# Fitting a helical minibinder to an ascorbate-specific EIIA protein

A tyrosine on a largely hydrophobic loop marks this site on the ascorbate-specific PTS system EIIA component from Fusobacterium. Nearby lie a histidine, an arginine and a helix with an acidic end. Nothing here is measured: both structures and outcomes come from a prediction model.

Target: MGIKDILGDKIQVVEKIETWEKAIEIGAQPLINSGKIKFGYVKSMIENIKNLGPYIILIPGVAMPHARPDENVLESSLSLLKVNEGVKFSENTDKVYLLFCLAAKDSSSHIEIIEKLADILGDEEKIEKLITSKTIGELKNNL

Starting binder: NTLTEEEKEEHLNYLYLVMTYVFAKKFISLRKKGAPEEKVERTRERAKRFFELYKEGDVEGMLELRKEVLQ

Predicted starting complex, target first:
Amino acid sequence: MGIKDILGDKIQVVEKIETWEKAIEIGAQPLINSGKIKFGYVKSMIENIKNLGPYIILIPGVAMPHARPDENVLESSLSLLKVNEGVKFSENTDKVYLLFCLAAKDSSSHIEIIEKLADILGDEEKIEKLITSKTIGELKNNL
Amino acid sequence: NTLTEEEKEEHLNYLYLVMTYVFAKKFISLRKKGAPEEKVERTRERAKRFFELYKEGDVEGMLELRKEVLQ
Repeated sequence: MGIKDILGDKIQVVEKIETWEKAIEIGAQPLINSGKIKFGYVKSMIENIKNLGPYIILIPGVAMPHARPDENVLESSLSLLKVNEGVKFSENTDKVYLLFCLAAKDSSSHIEIIEKLADILGDEEKIEKLITSKTIGELKNNL
Repeated sequence: NTLTEEEKEEHLNYLYLVMTYVFAKKFISLRKKGAPEEKVERTRERAKRFFELYKEGDVEGMLELRKEVLQ
């Protein structure tokens, strides 16, 4: 129904992550742990960013790591990782604090996830509250 | 950023669609809050522009518009 239902317990807050590659691995871990994706999907997300640059940064402070649907996606799903100190995807980009890892089973099966995500990303007050959240309780309350 | 045609269709479909929805939702929110008309109209134009780029499959245009959003 809403974004909190889609995320379920696939929500994390950490203080610091050394590299953006680790941020993607950590952010996607709940998708692996819940049987939604295989690790090959995580490798694909990282490879895409290496090849294309940080194209997945959608608005200041917020990224949506993703890759194309393939056999590594078992169910469409979404996770959220908050990195309190932020992480840089390149020397020339500002820090990212919210990573929404998206996995889609096919080209069209995730429209509801995208719509609910857009509700969040289009709400400036909500994004500010999420970015300033420091604990998992605060983050969940502001979703 | 040089993208193959396959990469354009598979990676950027999500990005185009998400950005279109994001700016459409932002436009609605700003209108409800009574934001200045110039900001409301610019946000609406961004939603329309992302949607047109999505329909055209214009990868280079979308990446340039994204850069403007991030600045």

The binder's first helix runs from target Y55, H66 and R68, past I114 and A118, to the acidic D119 and E124. Its third helix meets the Y55 loop. Every change is to the binder, and each variant is compared with the working design, initially the starting sequence.

## Along the first helix

In H11S/K39S, the histidine being replaced hydrogen-bonds to target N48 and touches R68, while the lysine pairs with target E124. The score is about level. S11 keeps the N48 bond and reaches Y55, while S39 has no steady contact, suggesting that its salt bridge is dispensable.

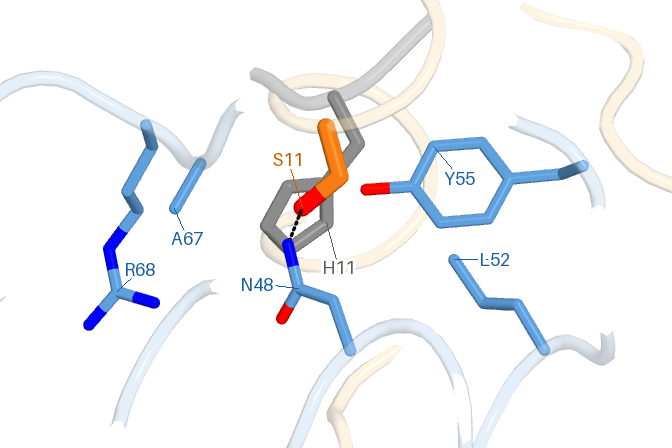
H11S near target N48, Y55 and R68, with the old side chain gray, the new one orange and target residues blue. Each close-up shows one of several predicted models, with close polar atoms joined by dashes; the text follows the consensus of the predictions, so the two can differ.

L17R/Y21F changes a leucine without steady contact and a tyrosine lying against target I114, E115 and A118. No gain or loss is predicted. F21 keeps the same neighbors, so the hydroxyl seems unnecessary, and R17 only grazes target S107 and H110.

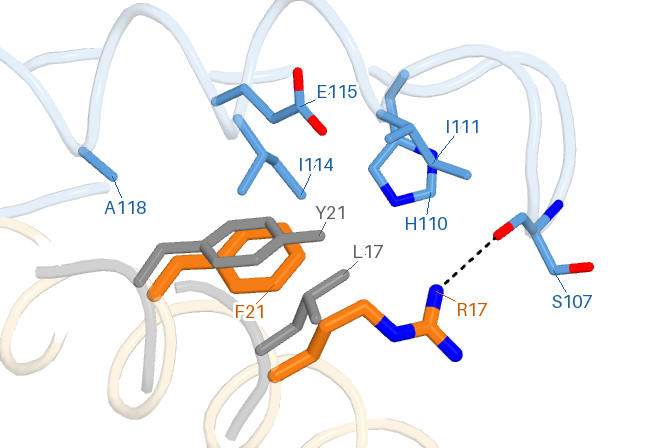
Y21F and L17R beside target S107, H110, I114, E115 and A118.

L17M/L70I pairs that same free leucine with one on the third helix that rests on target I57, I59 and P60. The result is computed to be neutral. M17 reaches I114 and I70 loses P60, perhaps an even trade.

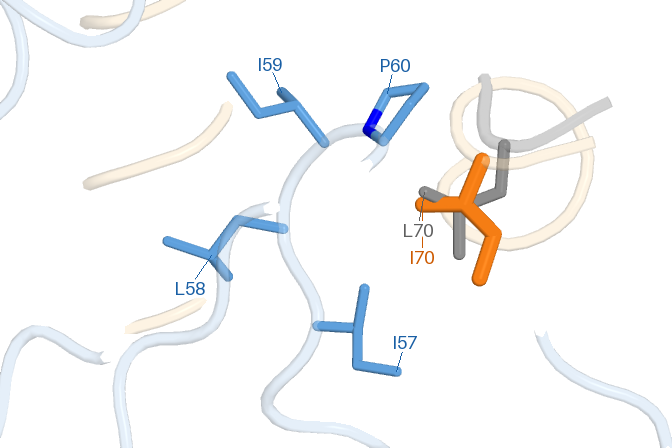
L70I at target I57, I59 and P60.

N1I/Y14L alters the uninvolved N-terminus and a ring that contacts target H66, P69, A104 and H110. Predicted binding is much the same. L14 retains H66 and H110, apparently enough, and the backbone of I1 hydrogen-bonds to target N51.

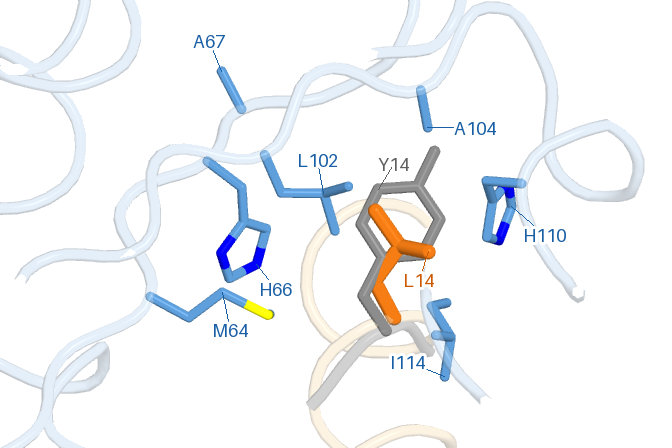
Y14L among target H66, A104 and H110.

With L15A/V18M, the starting leucine touches target Y55 and L58, and the valine touches M64 and I114. The score again hardly moves. A15 gives up L58, but M18 extends to L58, L117 and A118, so the longer side chain may compensate for the shorter.

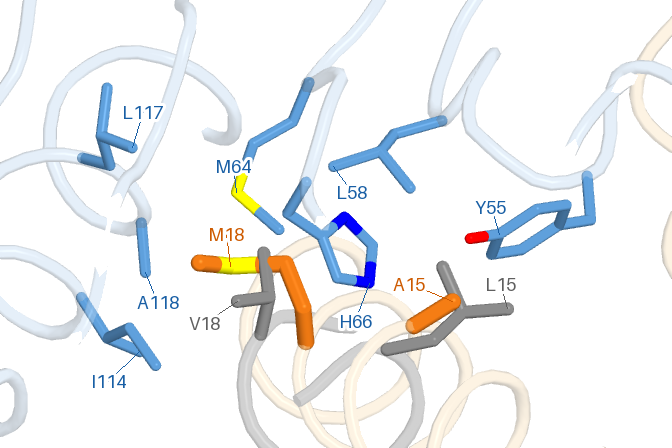
V18M and L15A near target Y55, L58, M64 and I114.

H11A/Y21I removes the histidine at target N48 and R68 along with the ring over I114, E115 and A118. This variant is expected to bind about equally well. A11 touches Y55 and I21 keeps only A118, so neither original ring looks essential in this combination.

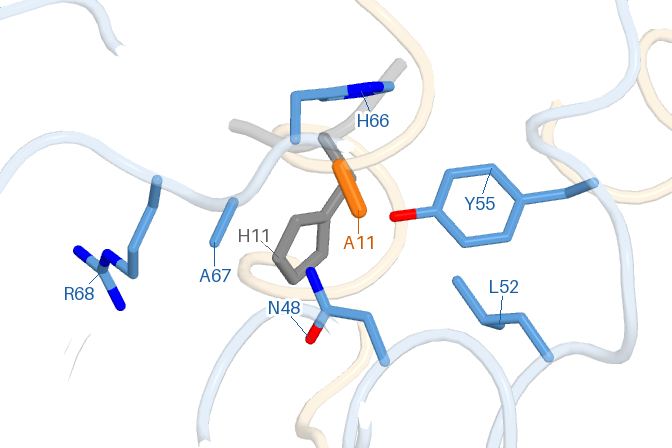
H11A near target N48, Y55 and R68.

## The target helix and the Y55 loop

Y21I/K25R repeats that tyrosine change and replaces a lysine that rests on target A118 and pairs with D119. It is computed to be unfavorable, and the model cannot place the binder with confidence. Since Y21I was tolerated alongside H11A, suspicion falls on the arginine or the combination.

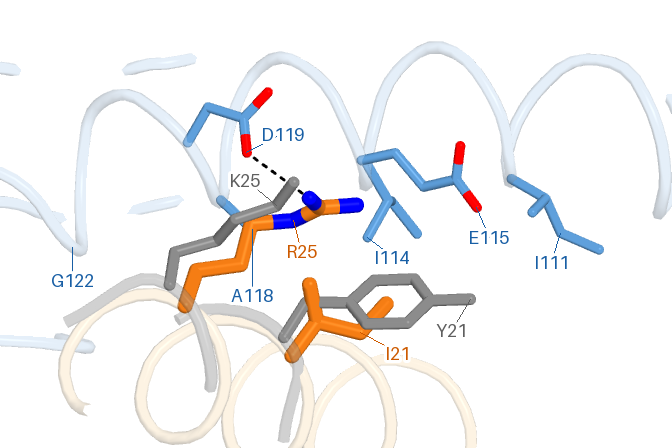
K25R and Y21I by target I114, A118 and D119.

H11V/R66S changes the histidine at target N48 and R68, plus an arginine that lies on target Y55 and bonds to the I57 backbone. The prediction is essentially unchanged. S66 loses its hold on the loop, while V11 meets Y55 and R68, possibly making up the difference.

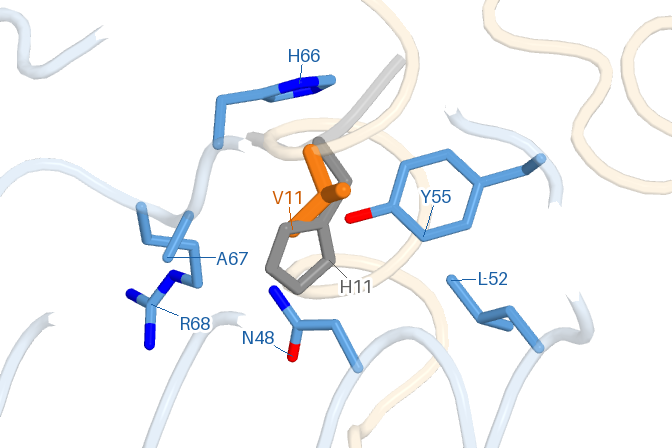
H11V beside target Y55, H66 and R68.

Y21L/R66I substitutes both the ring over target I114, E115 and A118 and the arginine on the Y55 loop. A loss is predicted, with no reliable binding geometry. Each position has accepted other substitutions, so weakening two separate supports at once may be the problem.

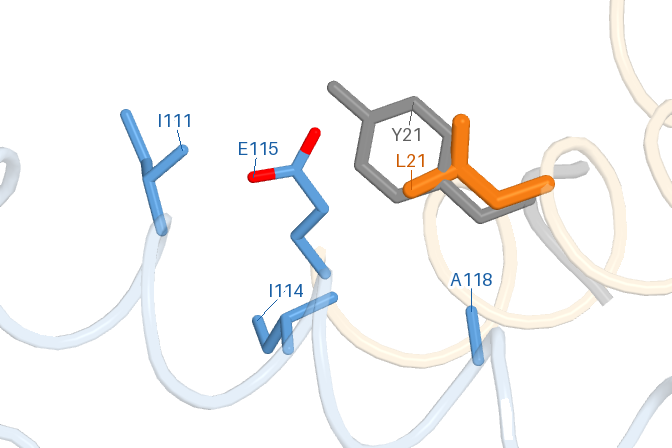
Y21L facing target I114, E115 and A118.

## Both ends of the site

In H11I/K26M, the histidine at target N48 and R68 is replaced along with a lysine that touches G122 and pairs with E124. The variant is superior by the score and becomes the working design. I11 packs against target N48, L52, Y55 and R68, while M26 keeps G122 without the salt bridge. Isoleucine plausibly fills this partly hydrophobic corner better than serine, alanine or valine, though M26 may share the credit.

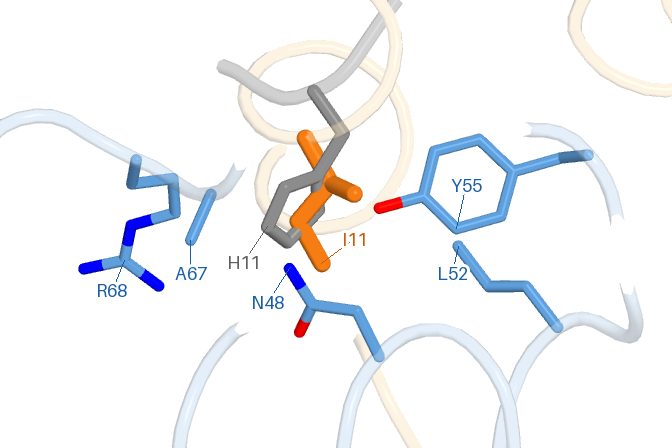
H11I among target N48, L52, Y55 and R68.

## Around target M64 and H66

Y14F/L15M acts on a tyrosine now touching target H66, P69, L102, A104 and H110, and a leucine now touching only L58. It is expected to be a stronger binder, and both changes carry forward. F14 exchanges P69 and A104 for M64 and I114, while M15 reaches Y55, I56, L58, M64 and H66. Without its hydroxyl, the ring may settle better among nonpolar neighbors, but the methionine's wider packing could matter as much.

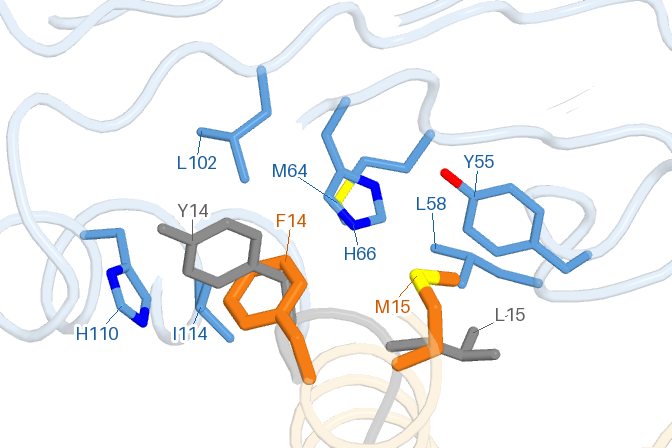
Y14F and L15M around target Y55, L58, M64, H66 and H110.

M15T/L63E replaces that widely packed methionine and a third-helix leucine with no steady target contact. The predicted gain is large, making this the working design. T15 hydrogen-bonds to the backbone of target Y55 and still touches L58, and binder F23 and V69 now meet target I59. Threonine offers both a hydroxyl and a methyl group, which may let it anchor the loop while allowing a closer fit. E63 makes no steady contact, but an indirect contribution cannot be excluded.

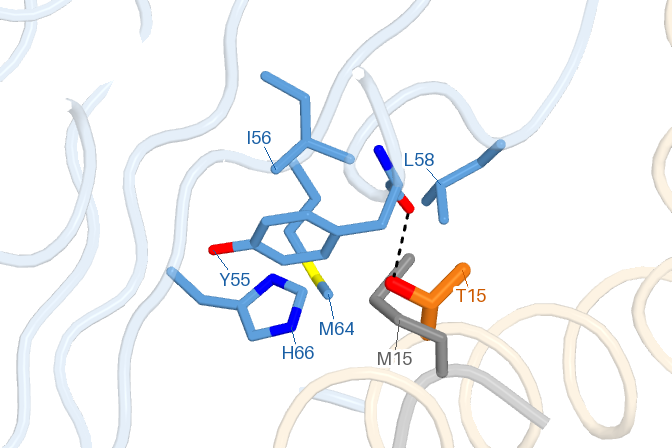
M15T beside target Y55, I56 and L58.

## The edges of the interface

T2V/F23L changes a free N-terminal threonine and the phenylalanine on target I59. It is inferior by the score. Neither new residue holds the target, and binder T15 loses its backbone bond and its L58 contact. The ring may therefore help seat the whole helix.

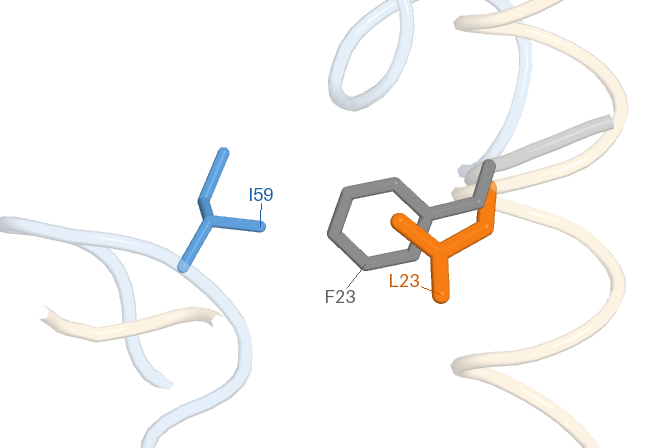
F23L near target I59.

L12I/K25R involves the leucine on target Y55 and the lysine at A118 and D119. Weaker binding is expected. I12 touches L52 instead of Y55, and R25 keeps its salt bridge, but binder F23 and V69 leave I59. Both K25R variants show predicted losses, hinting that charge alone is insufficient, although neither isolates the change.

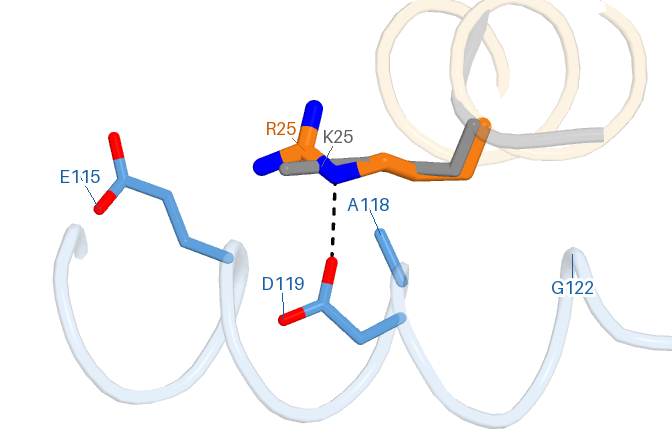
K25R beside target A118 and D119.

T15S/F23W alters the threonine at target Y55 and L58 and the ring on I59. The pair is computed to be unfavorable. S15 keeps the backbone bond and adds one to target H66, but loses L58, and W23 has no steady contact. Hydrogen bonding apparently cannot make up for the lost nonpolar packing.

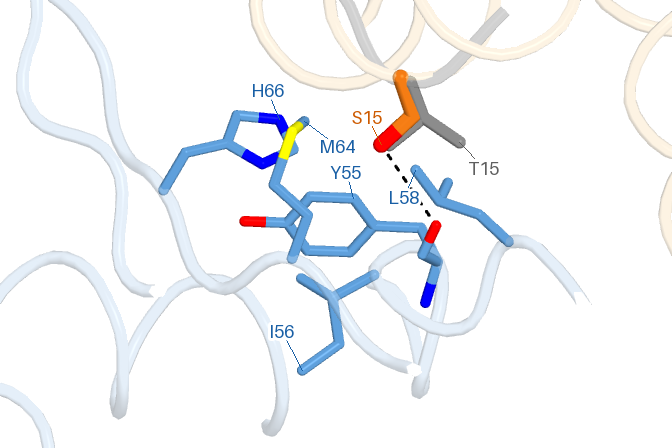
T15S near target Y55, L58 and H66.

E7R/L30A replaces a glutamate now paired with target R68 and a leucine that only brushes E124. The outcome is a predicted loss. R7 puts positive charge beside R68, and binder I11 and T15 lose their backbone-mediated bonds to target H66 and Y55. Repulsion is the likeliest cause.

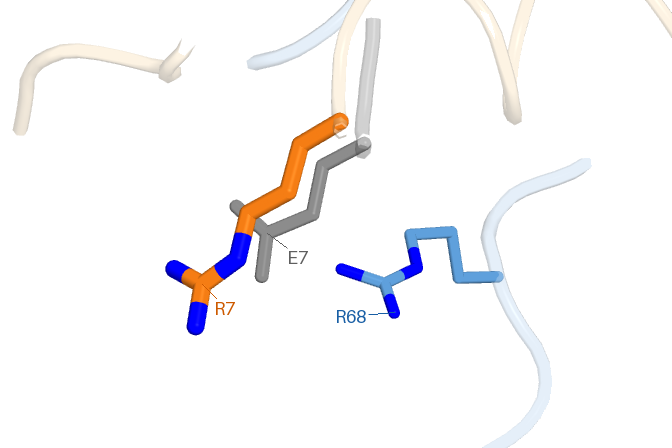
E7R next to target R68.

K25M/L70Y removes the lysine paired with target D119 and the leucine on I57, I59 and P60. This variant is inferior by the score. The binder adopts a different pose, with M25 on target L58 and Y70 making no steady contact. Losing the salt bridge, crowding the loop, or both could explain the shift.

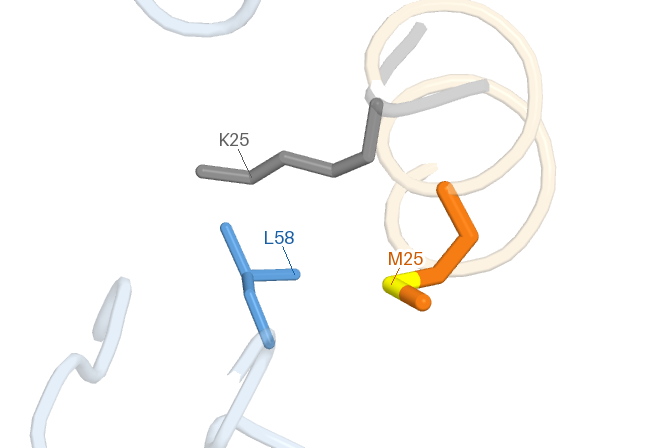
K25M near target L58, with the old binder laid onto the new pose.

## What the target wants

The best design carries H11I, Y14F, L15T, K26M and L63E. It is far superior to the start by the score, with a confidently predicted interface.

Best design: NTLTEEEKEEILNFTYLVMTYVFAKMFISLRKKGAPEEKVERTRERAKRFFELYKEGDVEGMEELRKEVLQ

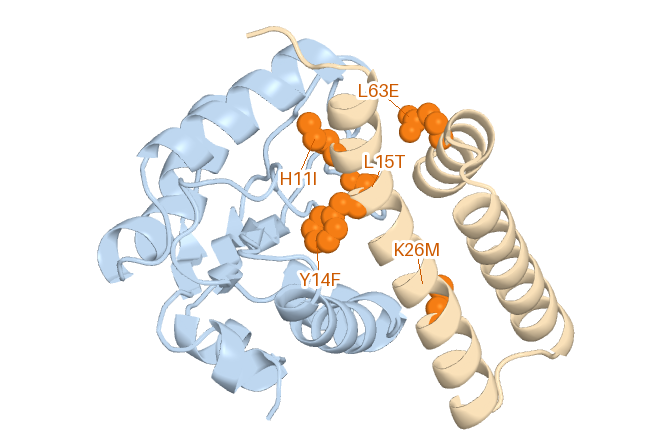
The final complex, with the target pale blue, the binder pale orange and side chains differing from the start as orange spheres.

The predictions favor a hydrophobic face with a well-placed polar anchor. On the binder, that means isoleucine at 11 against target L52 and Y55, phenylalanine at 14 by M64 and H66, and threonine at 15 bonding to the Y55 backbone while touching L58. Binder F23 and L70 cover target I59, and V18 and Y21 cover I114. At the margins, the predictions favor an acid at 7 facing target R68 and lysine at 25 facing D119, whereas position 26 accepts methionine.

They argue against positive charge at 7, a smaller or larger side chain at 23, arginine or methionine at 25, tyrosine at 70, and replacing 21 and 66 together with aliphatic residues. Because every variant combines two changes, these single-position preferences remain inferences.